# Designing a minibinder against an Enterococcus RsmE methyltransferase

A tryptophan on one of the target's helices is the most distinctive residue of this site, which also takes in a neighboring β-strand and the end of the chain. The target is an RsmE family RNA methyltransferase from Enterococcus, possibly a single domain of it. Every structure and outcome here is predicted, and none is measured.

Target: MQRYFLEVAYQPSEKFELSAEAFHHIVHVMLMKPKDRVYLAFSDQQVLMAEITEITEEKVYLTEIEKEEMEKELPSMITIARGYPKGDKLEWIVQKGTELGAHTFIGFPAKTSVVKWDAKKRKKRQERLIKIAQEAAEQSHRQIAPRVELLDTEKELF

Starting binder: NRYFDPGTIIIVLEVKKEKDENGKPYLRYDVRIFIGEKVFRSVYRLPDDEEGREERFKELLRKIIYRGVRLFYLLFNQ

Modelled complex:
Amino acid sequence: MQRYFLEVAYQPSEKFELSAEAFHHIVHVMLMKPKDRVYLAFSDQQVLMAEITEITEEKVYLTEIEKEEMEKELPSMITIARGYPKGDKLEWIVQKGTELGAHTFIGFPAKTSVVKWDAKKRKKRQERLIKIAQEAAEQSHRQIAPRVELLDTEKELF
Amino acid sequence: NRYFDPGTIIIVLEVKKEKDENGKPYLRYDVRIFIGEKVFRSVYRLPDDEEGREERFKELLRKIIYRGVRLFYLLFNQ
Repeated sequence: MQRYFLEVAYQPSEKFELSAEAFHHIVHVMLMKPKDRVYLAFSDQQVLMAEITEITEEKVYLTEIEKEEMEKELPSMITIARGYPKGDKLEWIVQKGTELGAHTFIGFPAKTSVVKWDAKKRKKRQERLIKIAQEAAEQSHRQIAPRVELLDTEKELF
Repeated sequence: NRYFDPGTIIIVLEVKKEKDENGKPYLRYDVRIFIGEKVFRSVYRLPDDEEGREERFKELLRKIIYRGVRLFYLLFNQ
């Protein structure tokens, strides 16, 4: 599903419109028609799913179907990879990333990492992070919990 | 391999604790956003103060994720 960026903050409205470059892309590149659906992304980081109601010679008019929060579900498959570092916690990445709608979390030993996890500690930590992801997804009303994978080497990431 | 998957955005975060020129500690986040074969690099610095640490981290993560989504659609919304 296509996404179009608006340089204004979200305001509730019965009608939204797209013009100029978005109009050209919808009408002439994608060949969309009324009842087709797109996402509208606003400057305040809010996203909504909208349905095309009318296409004129210069404008595409849309109505809001459903507002999507960044914390619930993202429109693209987002993978967040985190080096095993000093400082912030992997648990925070998983918890906050799940609230923000990420789909996969990967931990890896960064070149500068001082964290020493053997295979047993890594597996135990991964199981805990998976549980945290499941709980965060439930609390955030997501349909599918993110995946969590802790890697043995940075090379596996690429 | 993972950054070649269509519709996938890979955000790699590396963080380290550093000190500014006055010796005050801060957290440096080195961020790489992979979209297809392209990579976008940025650096963010956050205060290392205990108060508000989680909120500041969540807001940073929100900015990074949103930037990744914007970059994705700028590249493929043609």

The 78-residue binder pairs its first strand with the backbone of target M77, T79 and A81, and lays its helix across target W92, K96 and L100. Each candidate is made from, and compared with, the best design so far, called the template.

## 1. Y3→W, I10→V, E54→Q

Binder Y3, in the N-terminal loop, grazes target F158. Strand residue I10 rests on target T79, and helix residue E54 packs against and hydrogen-bonds to target W92. As a result of the three mutations, predicted affinity increases, and this candidate becomes the template.

W3 lies against target T104, I106, R147, E149 and L157 and hydrogen-bonds to the E156 backbone. V10 and Q54 keep their packing partners, though the bond to W92 goes. The broad indole is the likeliest contributor, but its share is not isolated.

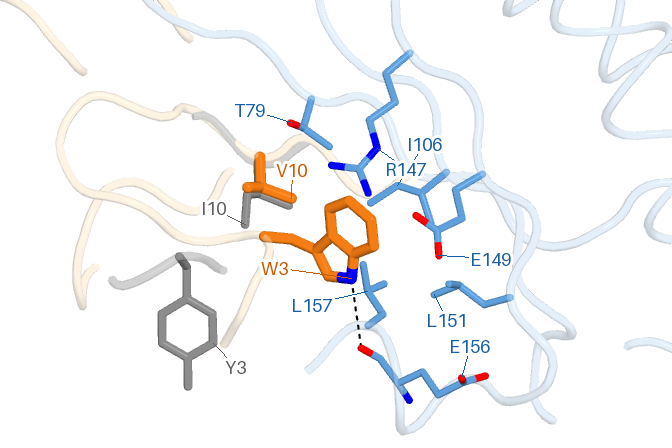
Y3→W and I10→V near target T79, I106, E149 and L157, with old side chains gray (overlaid on the new pose), new ones orange and target residues blue. Throughout, dashed lines are the polar contacts of just the one model drawn; a bond that most other predictions lack is treated as absent in the text.

## 2. R2→K, I9→V, V69→L

Binder R2 forms a salt bridge with target E149, strand residue I9 packs on target S76 and I78, and helix residue V69 touches target F5. Once these mutations are made, the modelled interaction is strengthened, and all three are carried forward.

L69 now reaches target L74 and I78, while V9 keeps the strand pairing and the I78 contact. K2 loses the salt bridge and sits near the like-charged target R147. Leucine's longer hydrophobic reach may outweigh that cost.

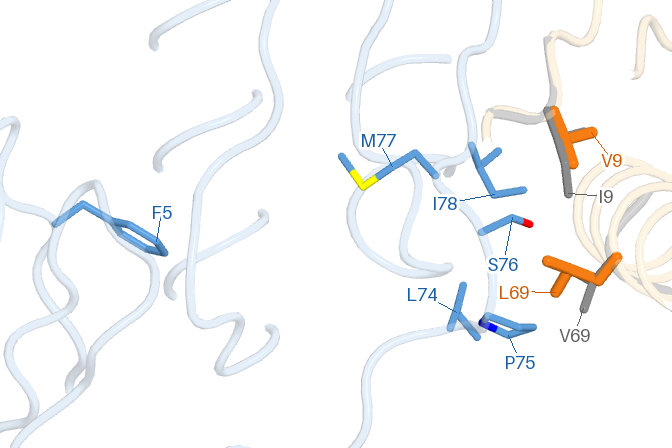
I9→V and V69→L with target F5, L74, S76 and I78.

## 3. R32→P

Binder R32, on the second strand, only brushes target F158. Judged against the template, R32→P confers essentially no change in predicted binding, and is not kept.

P32 has no lasting target contact. Proline usually suits strands poorly, but the arginine apparently offered the interface little.

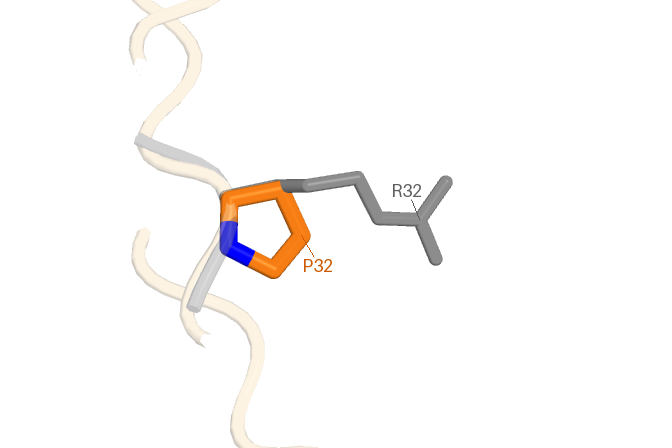
R32→P, old binder overlaid on the new pose, with no target residue close enough to draw.

## 4. W3→L, V15→K, E55→V

Binder W3 covers the patch around target I106 and L157, V15 packs on target R82, and helix residue E55 has no steady partner. As a result of these mutations, predicted affinity decreases, and the template stands.

L3 touches only target L157 and F158, and binder N1 loses its hydrogen bonds to their backbone. K15 gains a salt bridge with target D88, while V55 stays out of contact. The new charge pair probably cannot make up for a loosened loop.

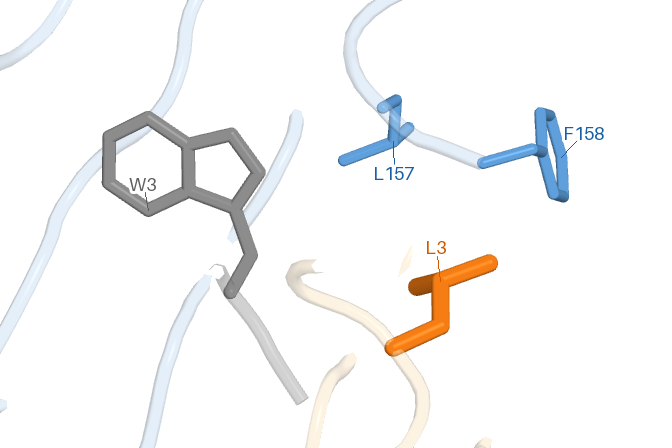
W3→L with target L157 and F158, old binder overlaid on the new pose.

## 5. W3→E

Here binder W3, with its broad packing and its bond to the target E156 backbone, changes alone. Once W3→E is made, the modelled interaction is severely undermined, and the mutation is dropped.

E3 finds no stable contact, and binder N1 again loses its hydrogen bonds. A carboxylate is likely a poor match for a partly hydrophobic patch bordered by target E149 and E156.

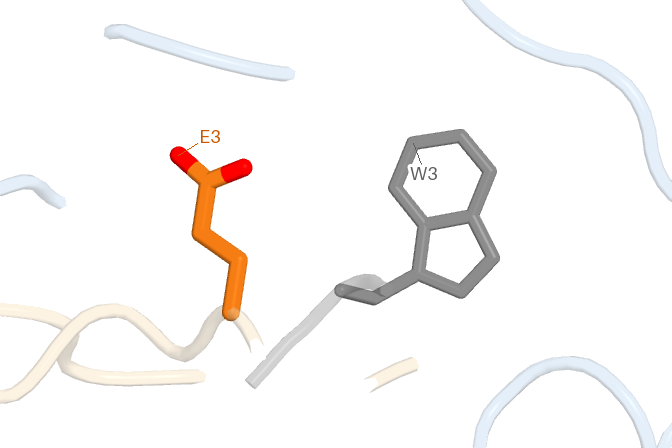
W3→E, old binder overlaid on the new pose, with no target residue near enough to show.

## 6. E55→D

Binder E55 sits on the helix without steadily touching the target. Judged against the template, E55→D leaves predicted binding about the same, so glutamate stays.

D55 has no target partner either, as expected of a conservative swap outside the interface. Binder K58 stops packing on target E99, at no evident cost.

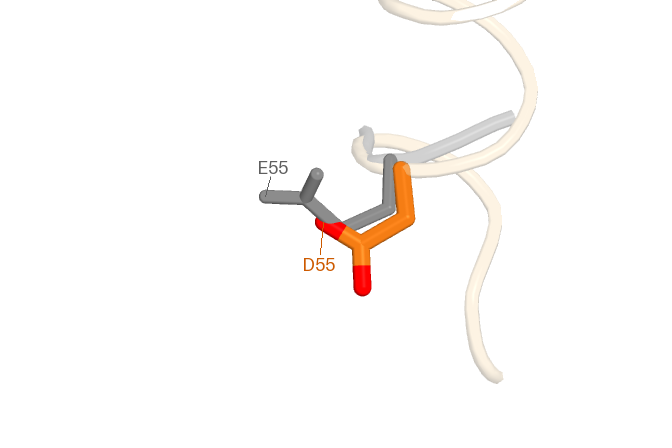
E55→D, old binder overlaid on the new pose, with no target residue in drawing range.

## 7. Q54→F

Binder Q54 packs on target W92 and K96. As a result of Q54→F, computed affinity falls, and the template is unchanged.

F54 touches only W92. Binder K58 loses its salt bridge to target E99 and its packing on L100, although binder R70 gains a salt bridge to target E21. A rigid ring may be less able than glutamine to serve both W92 and K96.

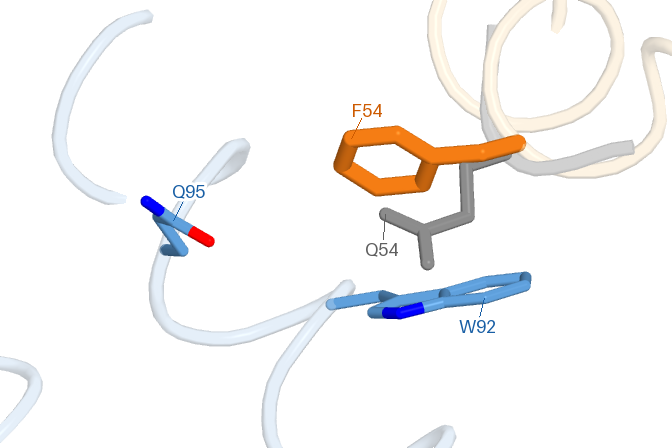
Q54→F with target W92 and Q95, old binder overlaid on the new pose.

## 8. F72→H

Binder F72, late in the helix, packs on target S76. Once F72→H is made, the predicted interaction is strengthened, and this candidate becomes the template.

H72 hydrogen-bonds to S76, and binder L69 now packs on that serine too. Histidine probably suits this polar loop residue because it keeps a flat ring while offering a hydrogen-bond partner.

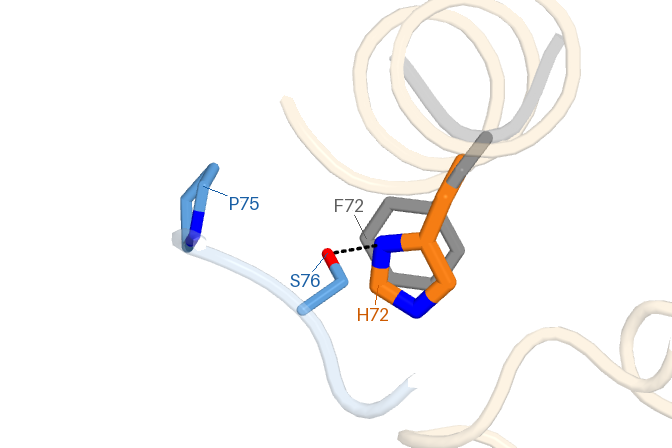
F72→H beside target P75 and S76.

## 9. F4→L, V10→A, I65→G

Binder loop residue F4 packs on target L157 and F158, V10 on target T79, and helix residue I65 on target I78, I80 and L100. Judged against the template, the trio confers greatly diminished predicted binding, and is set aside.

The complex can no longer be modelled with confidence, so new contacts cannot be read. Each mutation removes hydrophobic bulk, and glycine may also destabilize the helix.

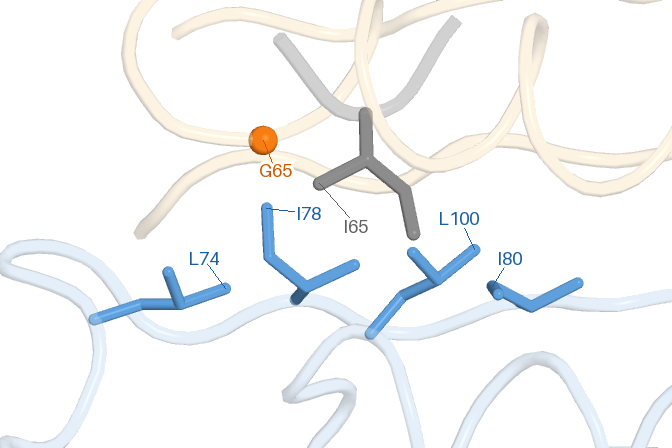
I65→G with target L74, I78, I80 and L100, the variant overlaid on the earlier design's pose.

## 10. F4→L

This time only binder F4, which lies against target L157 and F158, is replaced. As a result, predicted affinity decreases, and phenylalanine stays.

L4 makes no steady contact, and binder V12 loses target F158. New contacts from binder N1 and K2 do not compensate. Leucine seems too small to hold this hydrophobic pair. The milder loss suggests that V10→A, I65→G or both added to the previous candidate's drop.

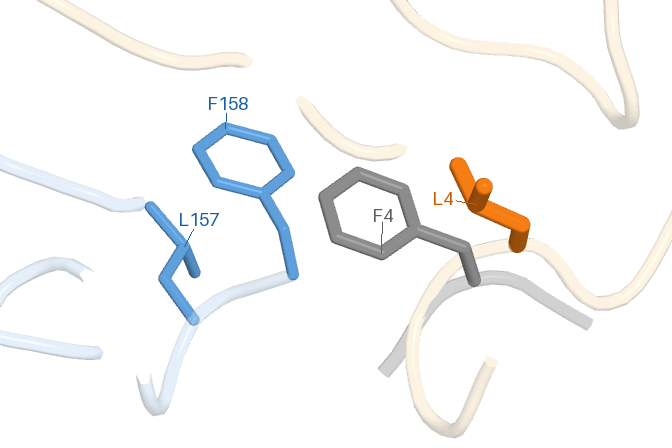
F4→L with target L157 and F158.

## 11. L61→Y, R62→W, H72→S

On the binder helix, L61 packs on target I80, K96 and L100, R62 on L100, and H72 bonds to S76. Once these mutations are made, the modelled interaction is badly undermined, and none is kept.

The pose shifts. Y61 touches target I93 instead, W62 lies on target F5 and L100, and S72 loses contact. Binder K58 also loses its salt bridge. The larger rings plausibly crowd the helix out of position, though the lost histidine may matter too.

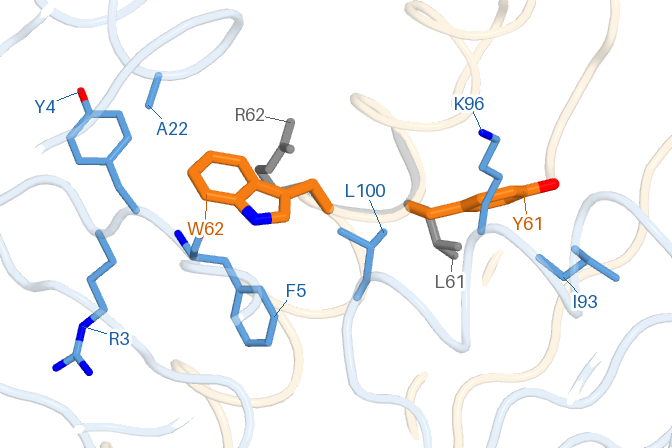
L61→Y and R62→W with target F5, I93, K96 and L100, old binder overlaid on the new pose.

## 12. V10→Q, F34→G, L61→V

Binder V10 rests on target T79, second-strand F34 on target F158, and L61 on target I80, K96 and L100. Judged against the template, these mutations confer far weaker predicted binding, and are not adopted.

Q10 hardly meets T79, G34 touches nothing on the target, and V61 contacts I93 and K96 but misses I80 and L100. Hydrophobic packing thins in three places, so no single cause can be assigned.

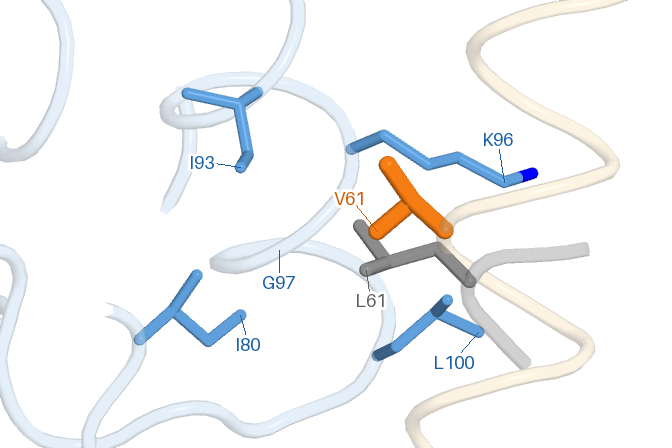
L61→V among target I80, I93, K96 and L100.

## 13. Q54→F

The mutation returns in the current template, where binder Q54 packs on target W92 and hydrogen-bonds to K96. As a result of Q54→F, predicted affinity again decreases, and glutamine stays.

F54 keeps only W92. No other contacts change this time, which points to the lost link with K96 as the cost common to both attempts.

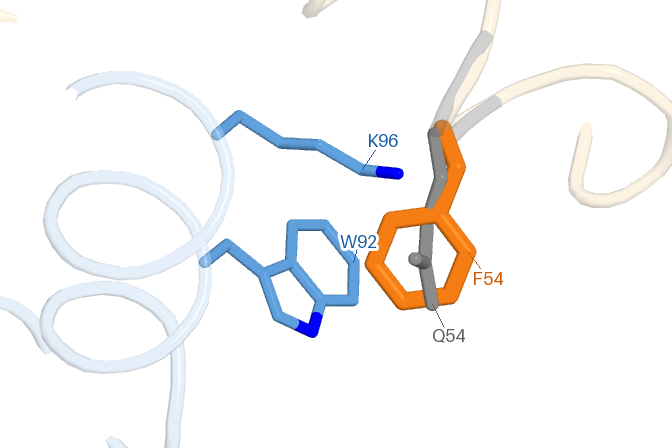
Q54→F with target W92 and K96.

## 14. W3→F, F4→L, F57→S

Binder W3 and F4 cover the patch around the target's last residues, and helix residue F57 packs on target I93 and K96. Once all three are changed, the computed interaction is undermined, and the template remains.

F3 keeps target I106 and L157 but loses E149 and the E156 hydrogen bond. L4 is again out of contact, and S57 touches only target W92. F4→L alone gives a comparable loss, so the other mutations' costs are unclear.

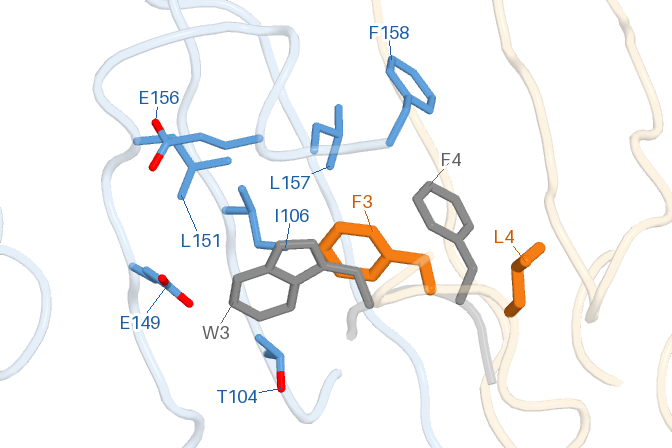
W3→F and F4→L with target I106, E149, E156, L157 and F158.

## 15. T8→P, L13→E, L74→K

Binder T8 packs on target M77, while L13 packs on target I80 and pairs with the A81 backbone. Binder L74, on the helix, has no steady target contact. Judged against the template, these mutations confer much poorer predicted binding, and are discarded.

The pose moves, with P8 pairing with target T79 and V9 losing its bond to M77. E13 sits near the like-charged target E154, and K74 remains out of contact. Proline and a new charge probably disturb the strand's alignment from both ends.

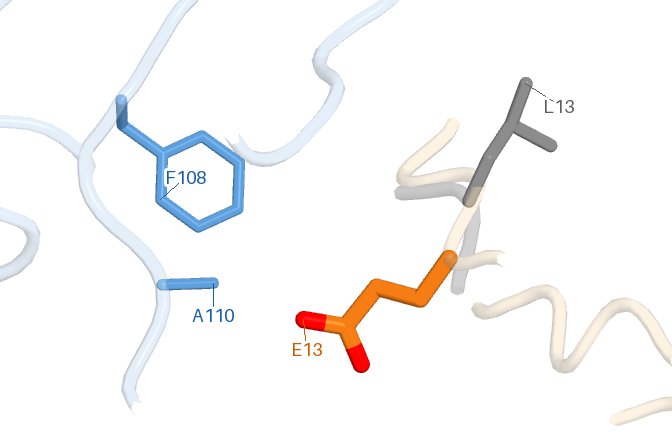
L13→E near target F108 and A110, old binder overlaid on the new pose.

## 16. R53→Y

Binder R53, on the helix, packs on target W92. As a result of R53→Y, predicted affinity holds about level, and the template keeps arginine.

Y53 packs on W92 as well. Both side chains offer a flat group that can lie against an indole, which may make them interchangeable here.

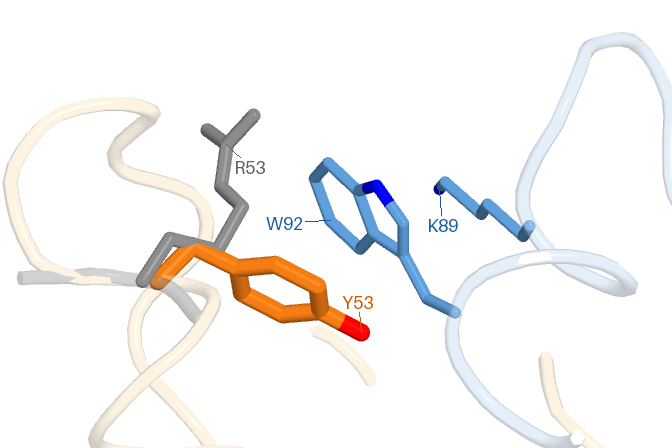
R53→Y with target K89 and W92.

## 17. V9→I, L13→D, L69→F

Binder V9 and L13 pair with the target strand and pack on its I78 and I80, respectively, while L69 covers target L74, P75, S76 and I78. Once these mutations are made, the predicted interaction is sharply undermined, and none goes forward.

F69 keeps the same partners, but I9 loses its backbone pairing and D13 has no steady contact. Isoleucine paired normally in the starting binder, so the acid at position 13 is the likeliest cause, although it is not tested alone.

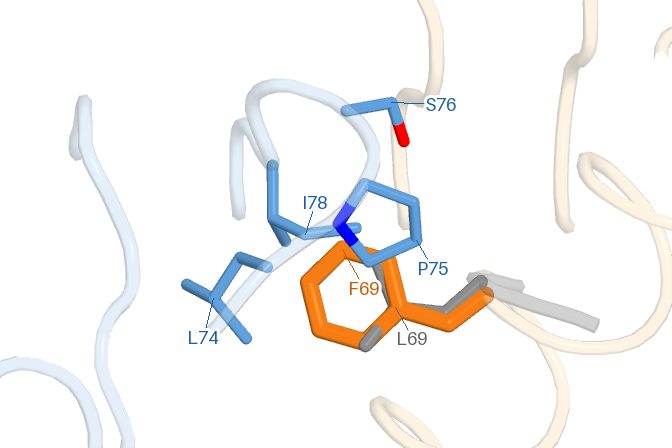
L69→F with target L74, P75, S76 and I78.

## 18. V9→Q

Binder V9 packs on target I78 and pairs with the M77 and T79 backbone. Judged against the template, V9→Q confers diminished predicted binding, and valine stays.

Q9 keeps those contacts and adds a hydrogen bond to target S76. However, binder I65 loses target I80, L69 loses S76, and W3 loses its bond to E156. A longer, polar side chain may unsettle the surrounding packing.

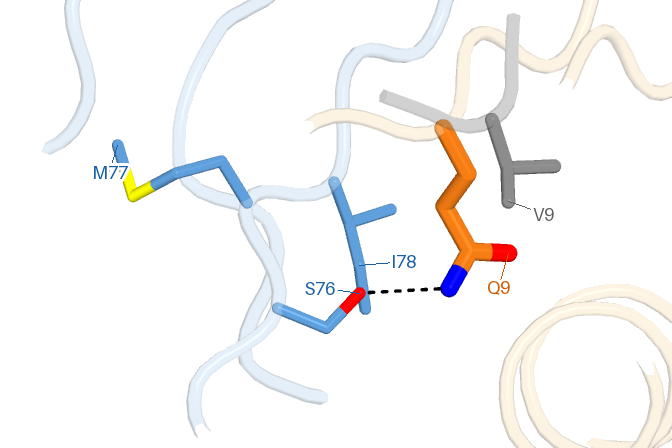
V9→Q with target S76, M77 and I78.

## The resulting design

The best design is candidate 8, which carries R2→K, Y3→W, I9→V, I10→V, E54→Q, V69→L and F72→H. It has a confidently modelled interface and is predicted to bind far better than the start.

Final binder: NKWFDPGTVVIVLEVKKEKDENGKPYLRYDVRIFIGEKVFRSVYRLPDDEEGRQERFKELLRKIIYRGLRLHYLLFNQ

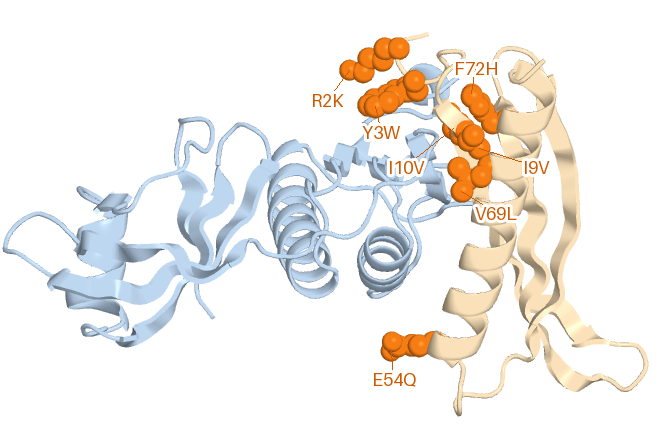
The final complex, with the target pale blue, the binder pale orange and side chains that differ from the start as orange spheres.

## What this target wants

The predictions favor a binder strand paired with target M77, T79 and A81 through binder positions 9, 11 and 13, with compact hydrophobic side chains along it. They also favor large aromatics in the binder's N-terminal loop, with W3 against target I106, E149 and L157, and F4 against L157 and F158. Single mutations support both aromatics.

On the binder helix, the favored arrangement places aliphatic L61, I65 and L69 over the surface formed by target L74, I78, I80 and L100, though that evidence comes from combined mutations. Polar side chains suit the margins, where Q54 bonds to target K96 and H72 to target S76. Binder positions 32, 53 and 55 tolerate the substitutions tried.

The predictions argue against glutamate at binder position 3, leucine at 4, glutamine at 9 and phenylalanine at 54. Less directly, they disfavor acids at 13, proline at 8, glycine at 34 or 65, and resizing L61. An added hydrogen bond or salt bridge is not expected to help if it comes at the expense of existing packing.